User: The target is a putative adenylate cyclase from Teredinibacter turnerae.

Target sequence: MSEEIERKFLLNELPADIATWPQPAAILQGYLQKDQHKDLRIRKKGNKYTLTAKHGTGLVREENEQEIDKTLFDILWPFTAEARIEKLRYTRVIDEGEMVIDKYLGDLSGLLLMEVEFNDEQLARTYSPPLNFAKEVTDDPRYRNAALAAHGTPAI

Starting nanobody, numbered sequentially along the chain: QVQLVESGGGLVQAGDSLRLSCAASGRTDEIKDVAWFRQAPGKEREFVAAIGWRSGSTYYADSVRGRFTISKDNAKNTVNLRMNSLKSEDTAIYYCAANTDPDDDGFEYESDYNYWGQGTQVTVSS

Folding the sequences together gives this model.
């Protein structure tokens, strides 16, 4: 099995050559419920729509994910107004592996996150981010979708 | 599978310090972050602090910020919670929890964590 090794960086600006990258995918994610015991959310990524439901307490948990159609997504979307992620995802193959840049929209506008999934651990250790990065935030939980939706962009 | 074992709980007086440890074993390479939660008698389990497994980035609940410190000992695969200036309000069962979900989406709720320890009791007397 291949090991997934990734590093995550805040960027100050998009790469100058972003227009030459493949067309970005629009990602919309919204939470119908997110609390101590429940995580109910919907997500659009390109043409794929999903509903994810997690329920229970720490030792006893149920998790279900199901593809839904656009009609159901559109019915549910208005109920997520207080807890949304809207972003464009740019993806590019590089020598080190796969680079993803998320450009956040709406209330999170100005946030740019780059993530590199590396082909191997040595490439990950030696990789130098572009000069326009602000900070490495690998595994920083504050930059996860639910945290961003609830708390906004973290203070440095 | 990931297994978590807490230790270090006990009875202390207000103002004292205490150090909790959470030893992780099994497939620890799958861990994204580890958190401490606590549950006082008759209350819901609440978030205390979290640490990114590889990055070491930390986040704290407001009620413990400045008093508690979460840290990771990479050599031992152990996450520690140093609790200073303890108050009677800190009395609870403290649980260690790990998130291994590759599509992980949050960090401050029980629903974000898929492995849990058995808990360790901390009692702070006046």
């Amino acid at each position: 099995m291949s090991e997934e090794i990734e590093r995550k960086f805040l960027l100050n600006e998009l790469p100058a050559d972003i227009a030459t990258w493949p067309q970005p995918a629009a990602i919309l994610q919204g939470y119908l419920q997110k609390d101590q015991h429940k995580d109910l959310r919907i997500r659009k990524k390109g043409n794929k729509y999903t509903l994810t439901a997690k329920h229970g307490t720490g030792l006893v948990r149920e998790e279900n994910e199901q593809e839904i159609d656009k009609t159901l997504f559109d019915i549910l979307w208005p109920f997520t107004a207080e807890a949304r992620i809207e972003k464009l995802r740019y993806t590019r193959v590089i020598d080190e592996g796969e680079m993803v840049i998320d450009k956040y929209l709406g209330d999170l506008s100005g946030l740019l996150l780059m993530e590199v999934e590396f082909n191997d651990e040595q490439l990950a250790r030696t990789y130098s981010p572009p000069l326009n990065f602000a900070k490495e935030v690998t595994d920083d939980p504050r930059y996860r979708n639910a945290a961003l939706a609830a708390h906004g962009t973290p203070a440095i | 599978q990931v297994q978590l074992v807490e230790s270090g709980g006990g009875l202390v007086q207000a103002g004292d310090s205490l150090r909790l440890s959470c030893a992780a074993s099994g497939r620890t390479d799958e861990i994204k972050d580890v958190a401490w939660f606590r549950q006082a008698p008759g209350k819901e389990r609440e978030f205390v602090a979290a640490i990114g497994w590889r990055s070491g980035s930390t986040y704290y609940a407001d009620s413990v910020r400045g008093r508690f410190t979460i840290s990771k000992d990479n050599a031992k695969n152990t996450v520690n919670l140093r609790m200073n200036s303890l108050k009677s309000e800190d009395t609870a069962i403290y649980y260690c929890a790990a998130n291994t979900d590759p599509d992980d989406d949050g960090f401050e709720y029980e629903s974000d964590y898929n492995y849990w320890g058995q808990g360790t009791q901390v009692t702070v007397s006046s």

None of these binders has been made or tested, so all structures and binding effects are predictions.

The first mutant has alanine in place of the binder's Asp33 in CDR1 and threonine in place of Ser55 in CDR2. Does predicted binding go up, go down or stay flat?

Advisor: Down. Neither design settles into a reliable pose, so contacts cannot explain why. The starting nanobody remains the baseline, the best design so far.

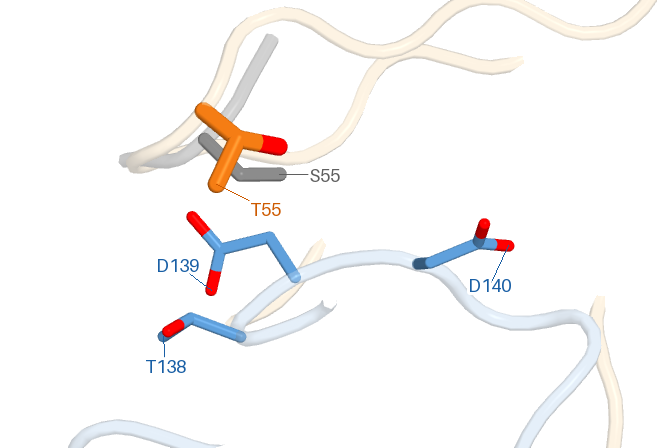
Threonine in place of Ser55 with target Thr138, Asp139 and Asp140; old side chains are gray, new ones orange and target residues blue. Here and below, any dashes link polar atoms that lie close in one sampled model; the text counts only contacts that most of the models share.

User: Is lysine in place of Gly106 with serine in place of Glu108, both in CDR3, expected to increase affinity?

Advisor: No, a decrease is expected. The loop becomes less acidic and probably less flexible, but the docking stays too uncertain to interpret. Both mutations are dropped.

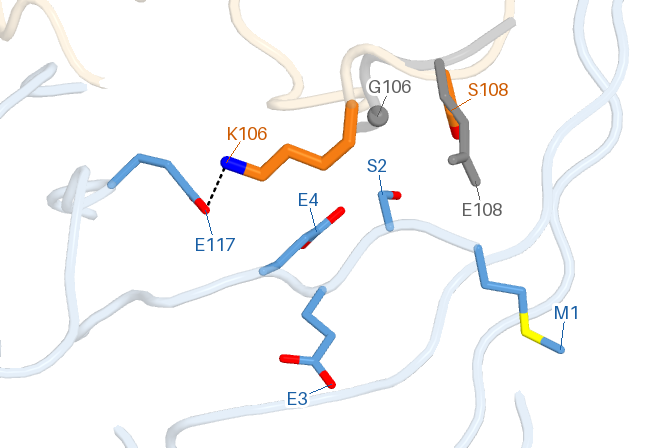
Lysine in place of Gly106 and serine in place of Glu108, overlaid on the new pose, with target Glu3, Glu4 and Glu117.

User: Is serine in place of Asp29 in CDR1, with valine in place of Ser111 in CDR3, a predicted improvement?

Advisor: Yes, and a well-defined pose appears. Val111 nestles against the target's Gln36, His37, Lys38, Asp39 and Lys54, while its backbone hydrogen-bonds to Gln36 and Arg61. Ser29 rests on the target's Glu3, which an aspartate might repel. Valine plausibly anchors the loop against the nonpolar parts of those side chains, though the mutations share the credit. This becomes the baseline.

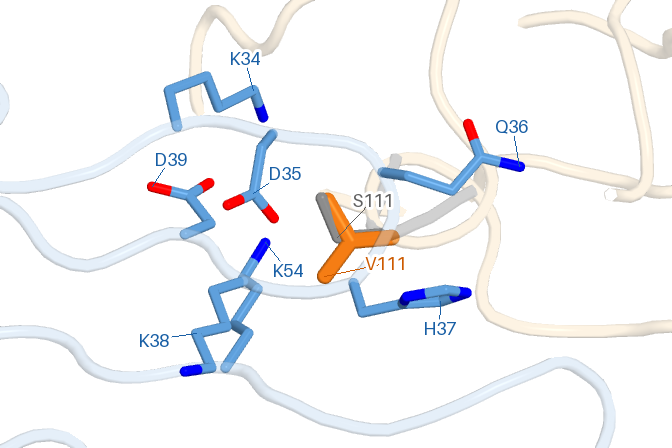
Valine in place of Ser111 with target Gln36, His37, Lys38, Asp39 and Lys54.

User: True or false: lysine in place of Pro102 and threonine in place of Val111, both in CDR3, leave predicted binding about the same.

Advisor: False; it is predicted to weaken, and the pose becomes unreliable. Threonine has valine's shape but puts a hydroxyl where a methyl was packing. Pro102 has no lasting target contact, yet may brace the loop. Either mutation could be responsible, and neither stays.

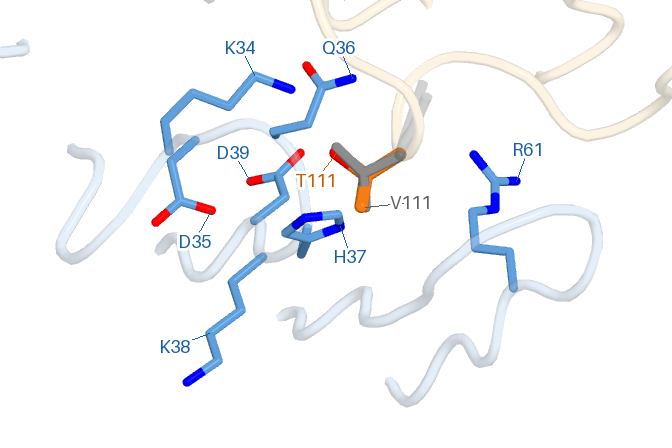
Threonine in place of Val111 with target Gln36, His37, Lys38 and Arg61.

User: Where does glycine in place of Ser57 in CDR2, with valine in place of Glu110 in CDR3, stand against the baseline?

Advisor: Ahead in predicted binding. Glu110 hydrogen-bonds to and leans on the target's Gln36. Val110 holds Gln36 through backbone hydrogen bonds and packs against the target's His37 and Thr57, perhaps because valine favors an extended backbone. Gly57 grazes the target's Asp140 and Pro141, where serine has no stable contact, and the binder's Tyr59 now meets target Arg142. Both mutations carry forward.

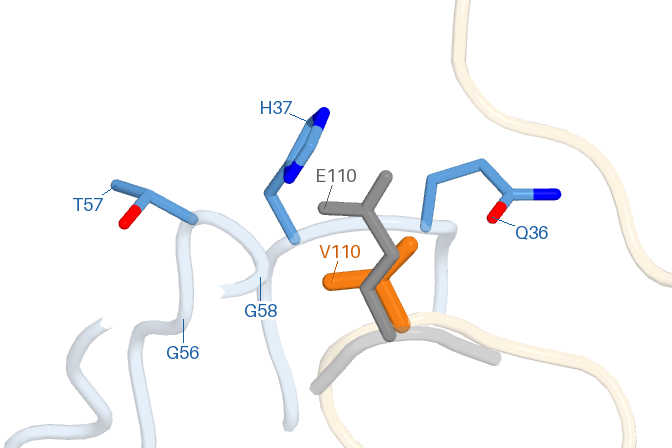
Valine in place of Glu110 with target Gln36, His37 and Thr57.

User: Up, down or flat for threonine in place of Ser55 with asparagine in place of Asp104 in CDR3?

Advisor: Down, by prediction. Asp104 forms salt bridges with the target's Arg41 and Arg43 and hydrogen bonds with Gln29, Tyr31 and Asn145. Neutral asparagine trades these for a hydrogen bond to target Lys54. Thr55 still touches the target's Thr138 but lacks serine's hydrogen bonds to Thr138 and Asp140. Either loss could matter, and the baseline stands.

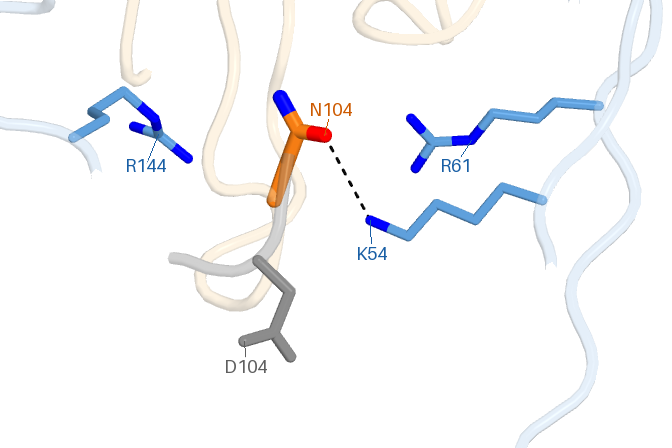
Asparagine in place of Asp104, overlaid on the new pose, with target Lys54, Arg61 and Arg144.

User: Should glycine in place of Asp104 and phenylalanine in place of Tyr113, also in CDR3, raise affinity?

Advisor: No, affinity is expected to fall. Gly104 gives up the salt bridges and hydrogen bonds, merely brushing the target's Lys54, while either ring at 113 only skims target Arg61. The visible loss is at 104, though the mutations are not separated. Neither is kept.

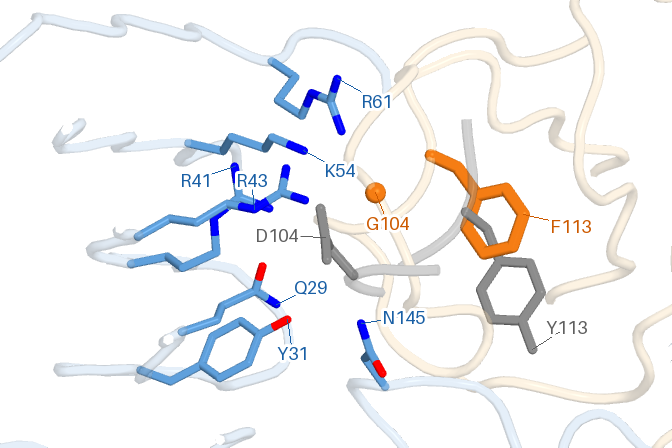
Glycine in place of Asp104 and phenylalanine in place of Tyr113 with target Arg41, Arg43, Lys54 and Arg61.

User: Is threonine in place of Ser55 with tryptophan in place of Tyr113 predicted to improve on the baseline?

Advisor: Yes. Thr55 stays against the target's Thr138 and exchanges serine's hydrogen bonds for one to Asp139. Nearby, the binder's Gly57 bonds to Asp139 through its backbone, and its Arg54 settles on target Ile5. Trp113 touches target Arg61 as lightly as tyrosine does, so contacts do not reveal its role. This is the new baseline.

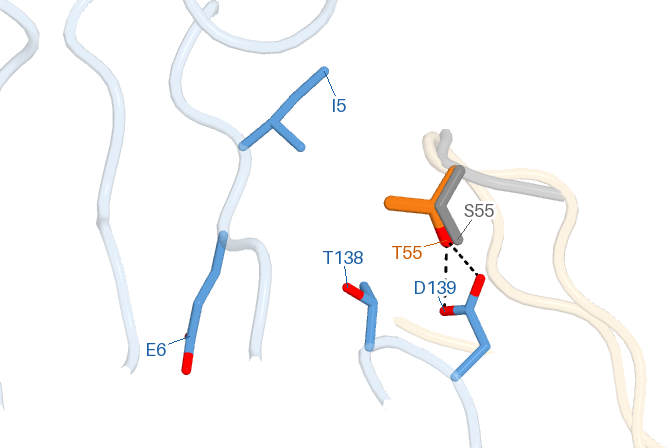
Threonine in place of Ser55, overlaid on the new pose, with target Ile5, Thr138 and Asp139.

User: Claim: threonine in place of Asp104 and valine in place of Phe107 in CDR3 make little difference to predicted binding. True or false?

Advisor: False; predicted binding is far worse. In this baseline, Asp104 pairs with the target's Lys54 and Arg61, whereas threonine just grazes Arg144. Val107 keeps phenylalanine's contact with target Pro141 and adds Arg144, but offers less surface. The binder's Asp105 also loses its backbone bond to target Asn145, suggesting a displaced loop. Both mutations are discarded.

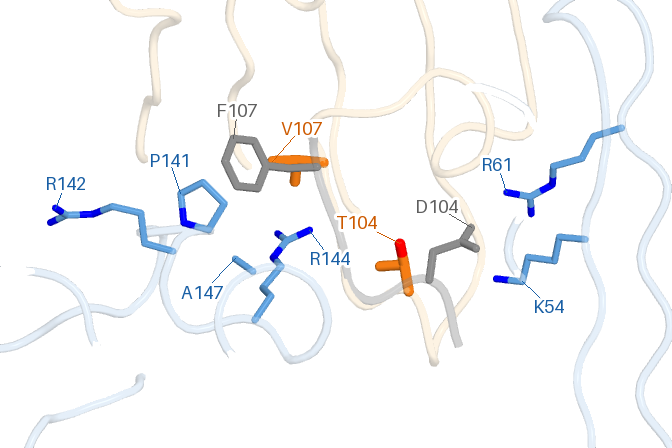
Threonine in place of Asp104 and valine in place of Phe107 with target Lys54, Arg61, Pro141 and Arg144.

User: Where does asparagine in place of Asp104, alone, stand against the baseline?

Advisor: Ahead in predicted binding. The salt bridges give way to light contact with the target's Lys54, Arg61 and Arg144. However, the binder's Phe107 gains target Arg142, its Arg54 bonds to the backbone of target Glu3, and its Asp103 no longer crowds the like charge of target Glu65. Removing a charge may let this acidic loop sit better. Asparagine fares worse in the earlier pairing, so its benefit seems to depend on context. It joins the baseline.

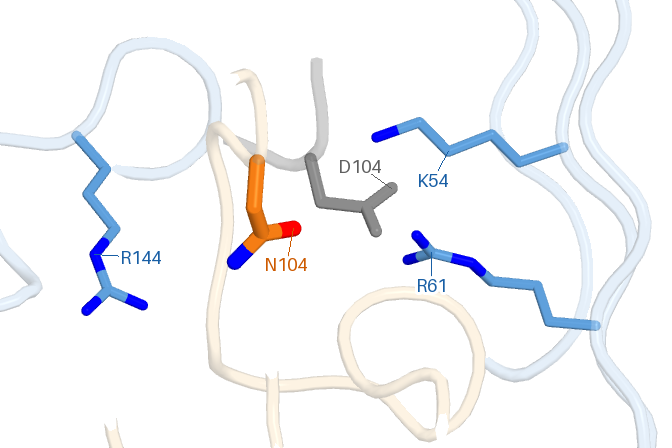
Asparagine in place of Asp104 with target Lys54, Arg61 and Arg144.

User: Up, down or flat for isoleucine in place of Phe107 and leucine in place of Glu108?

Advisor: Sharply down, as modelled. Phe107 lies on the target's Pro141, Arg142 and Ala147, while isoleucine reaches Pro141 and Arg144. Glu108 packs against and hydrogen-bonds to target His151; leucine cannot make that bond and only brushes Gln36. Both positions seem to lose their fit, and the baseline holds.

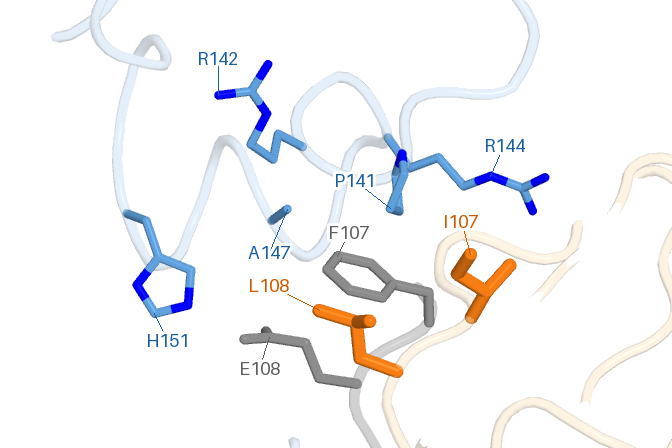
Isoleucine in place of Phe107 and leucine in place of Glu108 with target Pro141, Arg142, Ala147 and His151.

User: Is lysine in place of Pro102 with tyrosine in place of Trp113 expected to increase affinity?

Advisor: No, a large decrease is expected. Lys102 gains a faint contact with the target's Glu4, and position 113 still skims Arg61, which explains little. The binder's Arg54 leaves target Glu3 and Ile5, so an indirect change in loop shape is possible. Neither mutation stays.

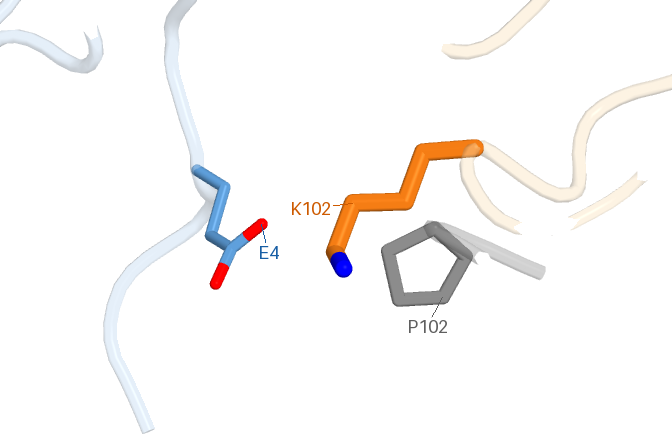
Lysine in place of Pro102 with target Glu4.

User: Is asparagine in place of Tyr109 in CDR3, with valine in place of Trp113, a predicted improvement?

Advisor: No, a big step backward. Tyr109 spreads across the target's Lys34, Asp35 and Gln36. Asparagine adds hydrogen bonds to the backbone of the latter two but loses Lys34, and Val113 remains at the fringe of target Arg61. The new bonds apparently cannot make up for the lost aromatic bulk, whichever ring matters more. The baseline is unchanged.

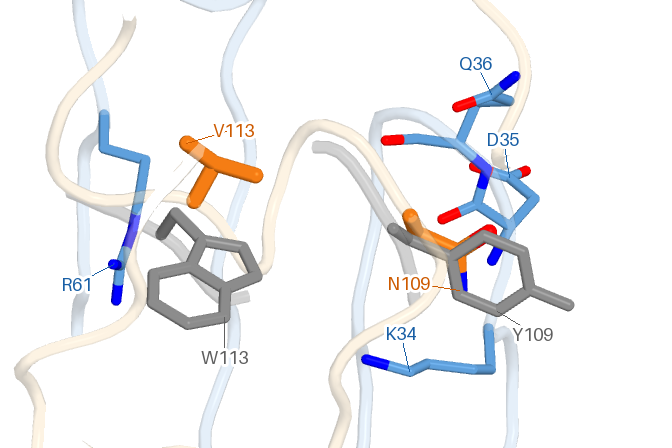
Asparagine in place of Tyr109 and valine in place of Trp113 with target Lys34, Asp35, Gln36 and Arg61.

User: True or false: arginine in place of Lys32 in CDR1 and arginine in place of Gly56 in CDR2 leave predicted binding about equal.

Advisor: False; it is predicted to be much weaker. Arg32 loses lysine's light contact with the target's Glu3 and Glu4, and Arg56, like glycine, only grazes Asp139. Neither forms a salt bridge. The binder's Thr55 also slips off target Thr138, hinting that the CDR2 turn suits glycine. Both are rejected.

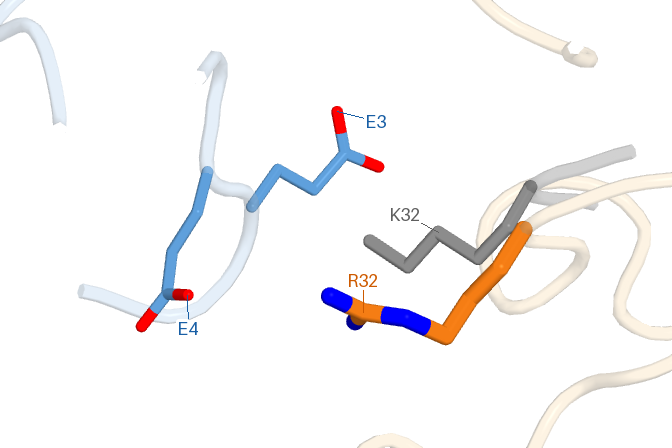
Arginine in place of Lys32 with target Glu3 and Glu4.

User: Where does asparagine in place of Gly57 with isoleucine in place of Val111 stand?

Advisor: Far behind in predicted binding. Asn57 trades glycine's bond to the target's Asp139 for one to the Thr138 backbone. Ile111 keeps valine's contacts and adds packing on target Arg61. Elsewhere, the binder's Arg54 loses target Glu3 and Ile5, and its Phe107 loses Arg142. Extra bulk at either site may shift the pose, so the baseline stays.

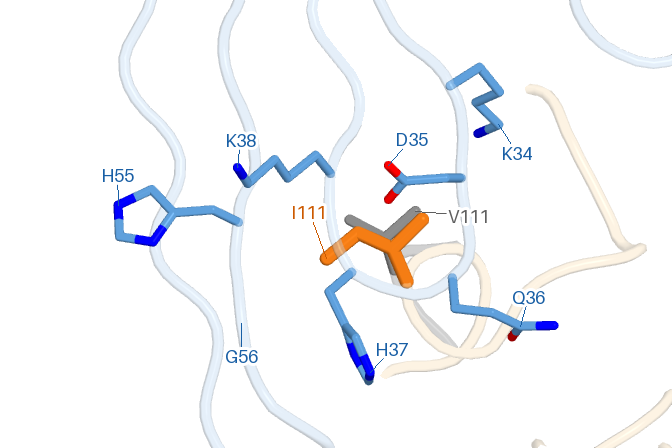
Isoleucine in place of Val111 with target Gln36, His37, Lys38 and His55.

User: Up, down or flat for isoleucine in place of Phe107 alone?

Advisor: Steeply down in the prediction. Isoleucine keeps the target's Pro141 but loses Arg142 and Ala147. This mutation suffices for a large drop, suggesting that the patch needs a broad, flat ring rather than just a hydrophobic side chain. Phenylalanine stays.

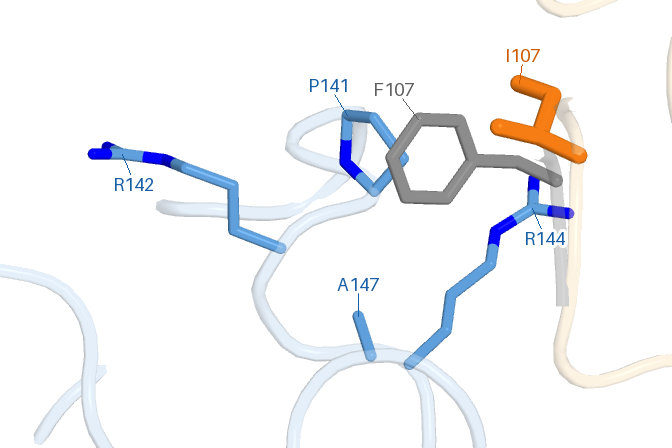
Isoleucine in place of Phe107 with target Pro141, Arg142, Arg144 and Ala147.

User: Should asparagine in place of Gly106, together with isoleucine in place of Phe107, raise affinity?

Advisor: No, a large decrease is expected, with no dependable pose left. In the baseline, the Gly106 backbone hydrogen-bonds to the target's Arg144. A side chain there may disturb the turn, though Ile107 is already costly alone. Neither is kept.

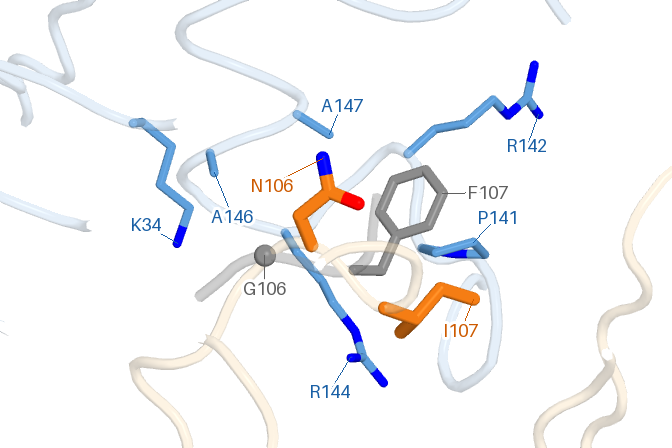
Asparagine in place of Gly106 and isoleucine in place of Phe107 with target Pro141, Arg142, Arg144 and Ala147.

User: Is serine in place of both Gly57 and Val111 predicted to be an improvement?

Advisor: No, a major setback. Restoring these starting residues leaves the docking uncertain. Gly57's bond to the target's Asp139 and Val111's packing from Gln36 to Asp39 are no longer reliably modelled. This fits valine's inferred anchoring role without isolating it. The baseline stands.

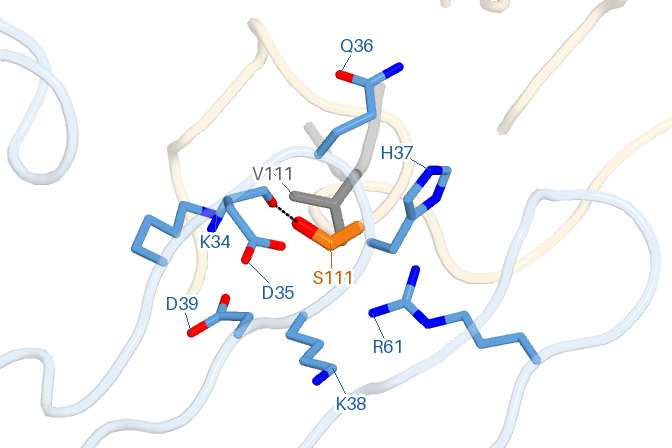
Serine in place of Val111 with target Gln36, His37, Lys38 and Asp39.

User: Which design is best overall, and what does this target want?

Advisor: The best carries Ser29, Thr55, Gly57, Asn104, Val110, Val111 and Trp113. It has a confidently modelled interface and is predicted to bind far better than the start.

Its sequence: QVQLVESGGGLVQAGDSLRLSCAASGRTSEIKDVAWFRQAPGKEREFVAAIGWRTGGTYYADSVRGRFTISKDNAKNTVNLRMNSLKSEDTAIYYCAANTDPDNDGFEYVVDWNYWGQGTQVTVSS

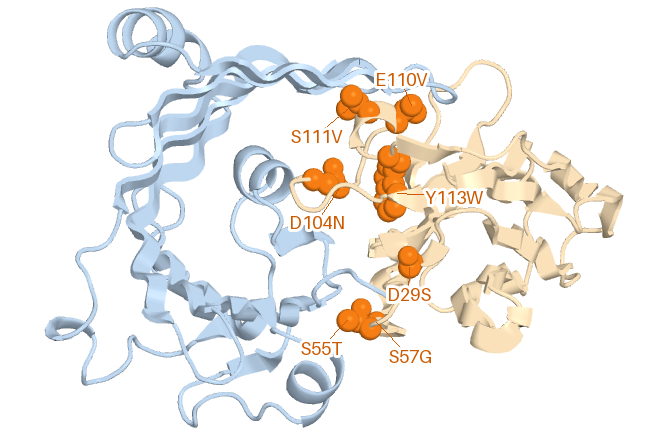
The whole final complex, with the target pale blue, the binder pale orange and side chains that differ from the start as orange spheres.

The predictions favor a CDR3 that grips the target's Lys34 to Asp39 stretch, with aromatic Tyr109 and compact, nonpolar Val110 and Val111, both valines bonding to Gln36 through their backbones. They favor the binder's Phe107 ring on the target's Pro141, Arg142 and Ala147, with Gly106 beside it and Glu108 bonding to target His151.

The binder's acidic Asp101 pairs with target Lys54 and Arg61, Asp105 with Arg41, and Asp112 with Lys34, although none is varied here. At 104, neutral asparagine is preferred in this setting. In CDR2, the predictions favor Thr55 and small Gly57 against the target's Thr138 and Asp139.

The clearest thing to avoid is a branched aliphatic side chain at binder position 107. Paired mutations also caution against polar or larger residues at 111, replacing Pro102 or the glycines at 56, 57 and 106, and shrinking Tyr109 or Trp113.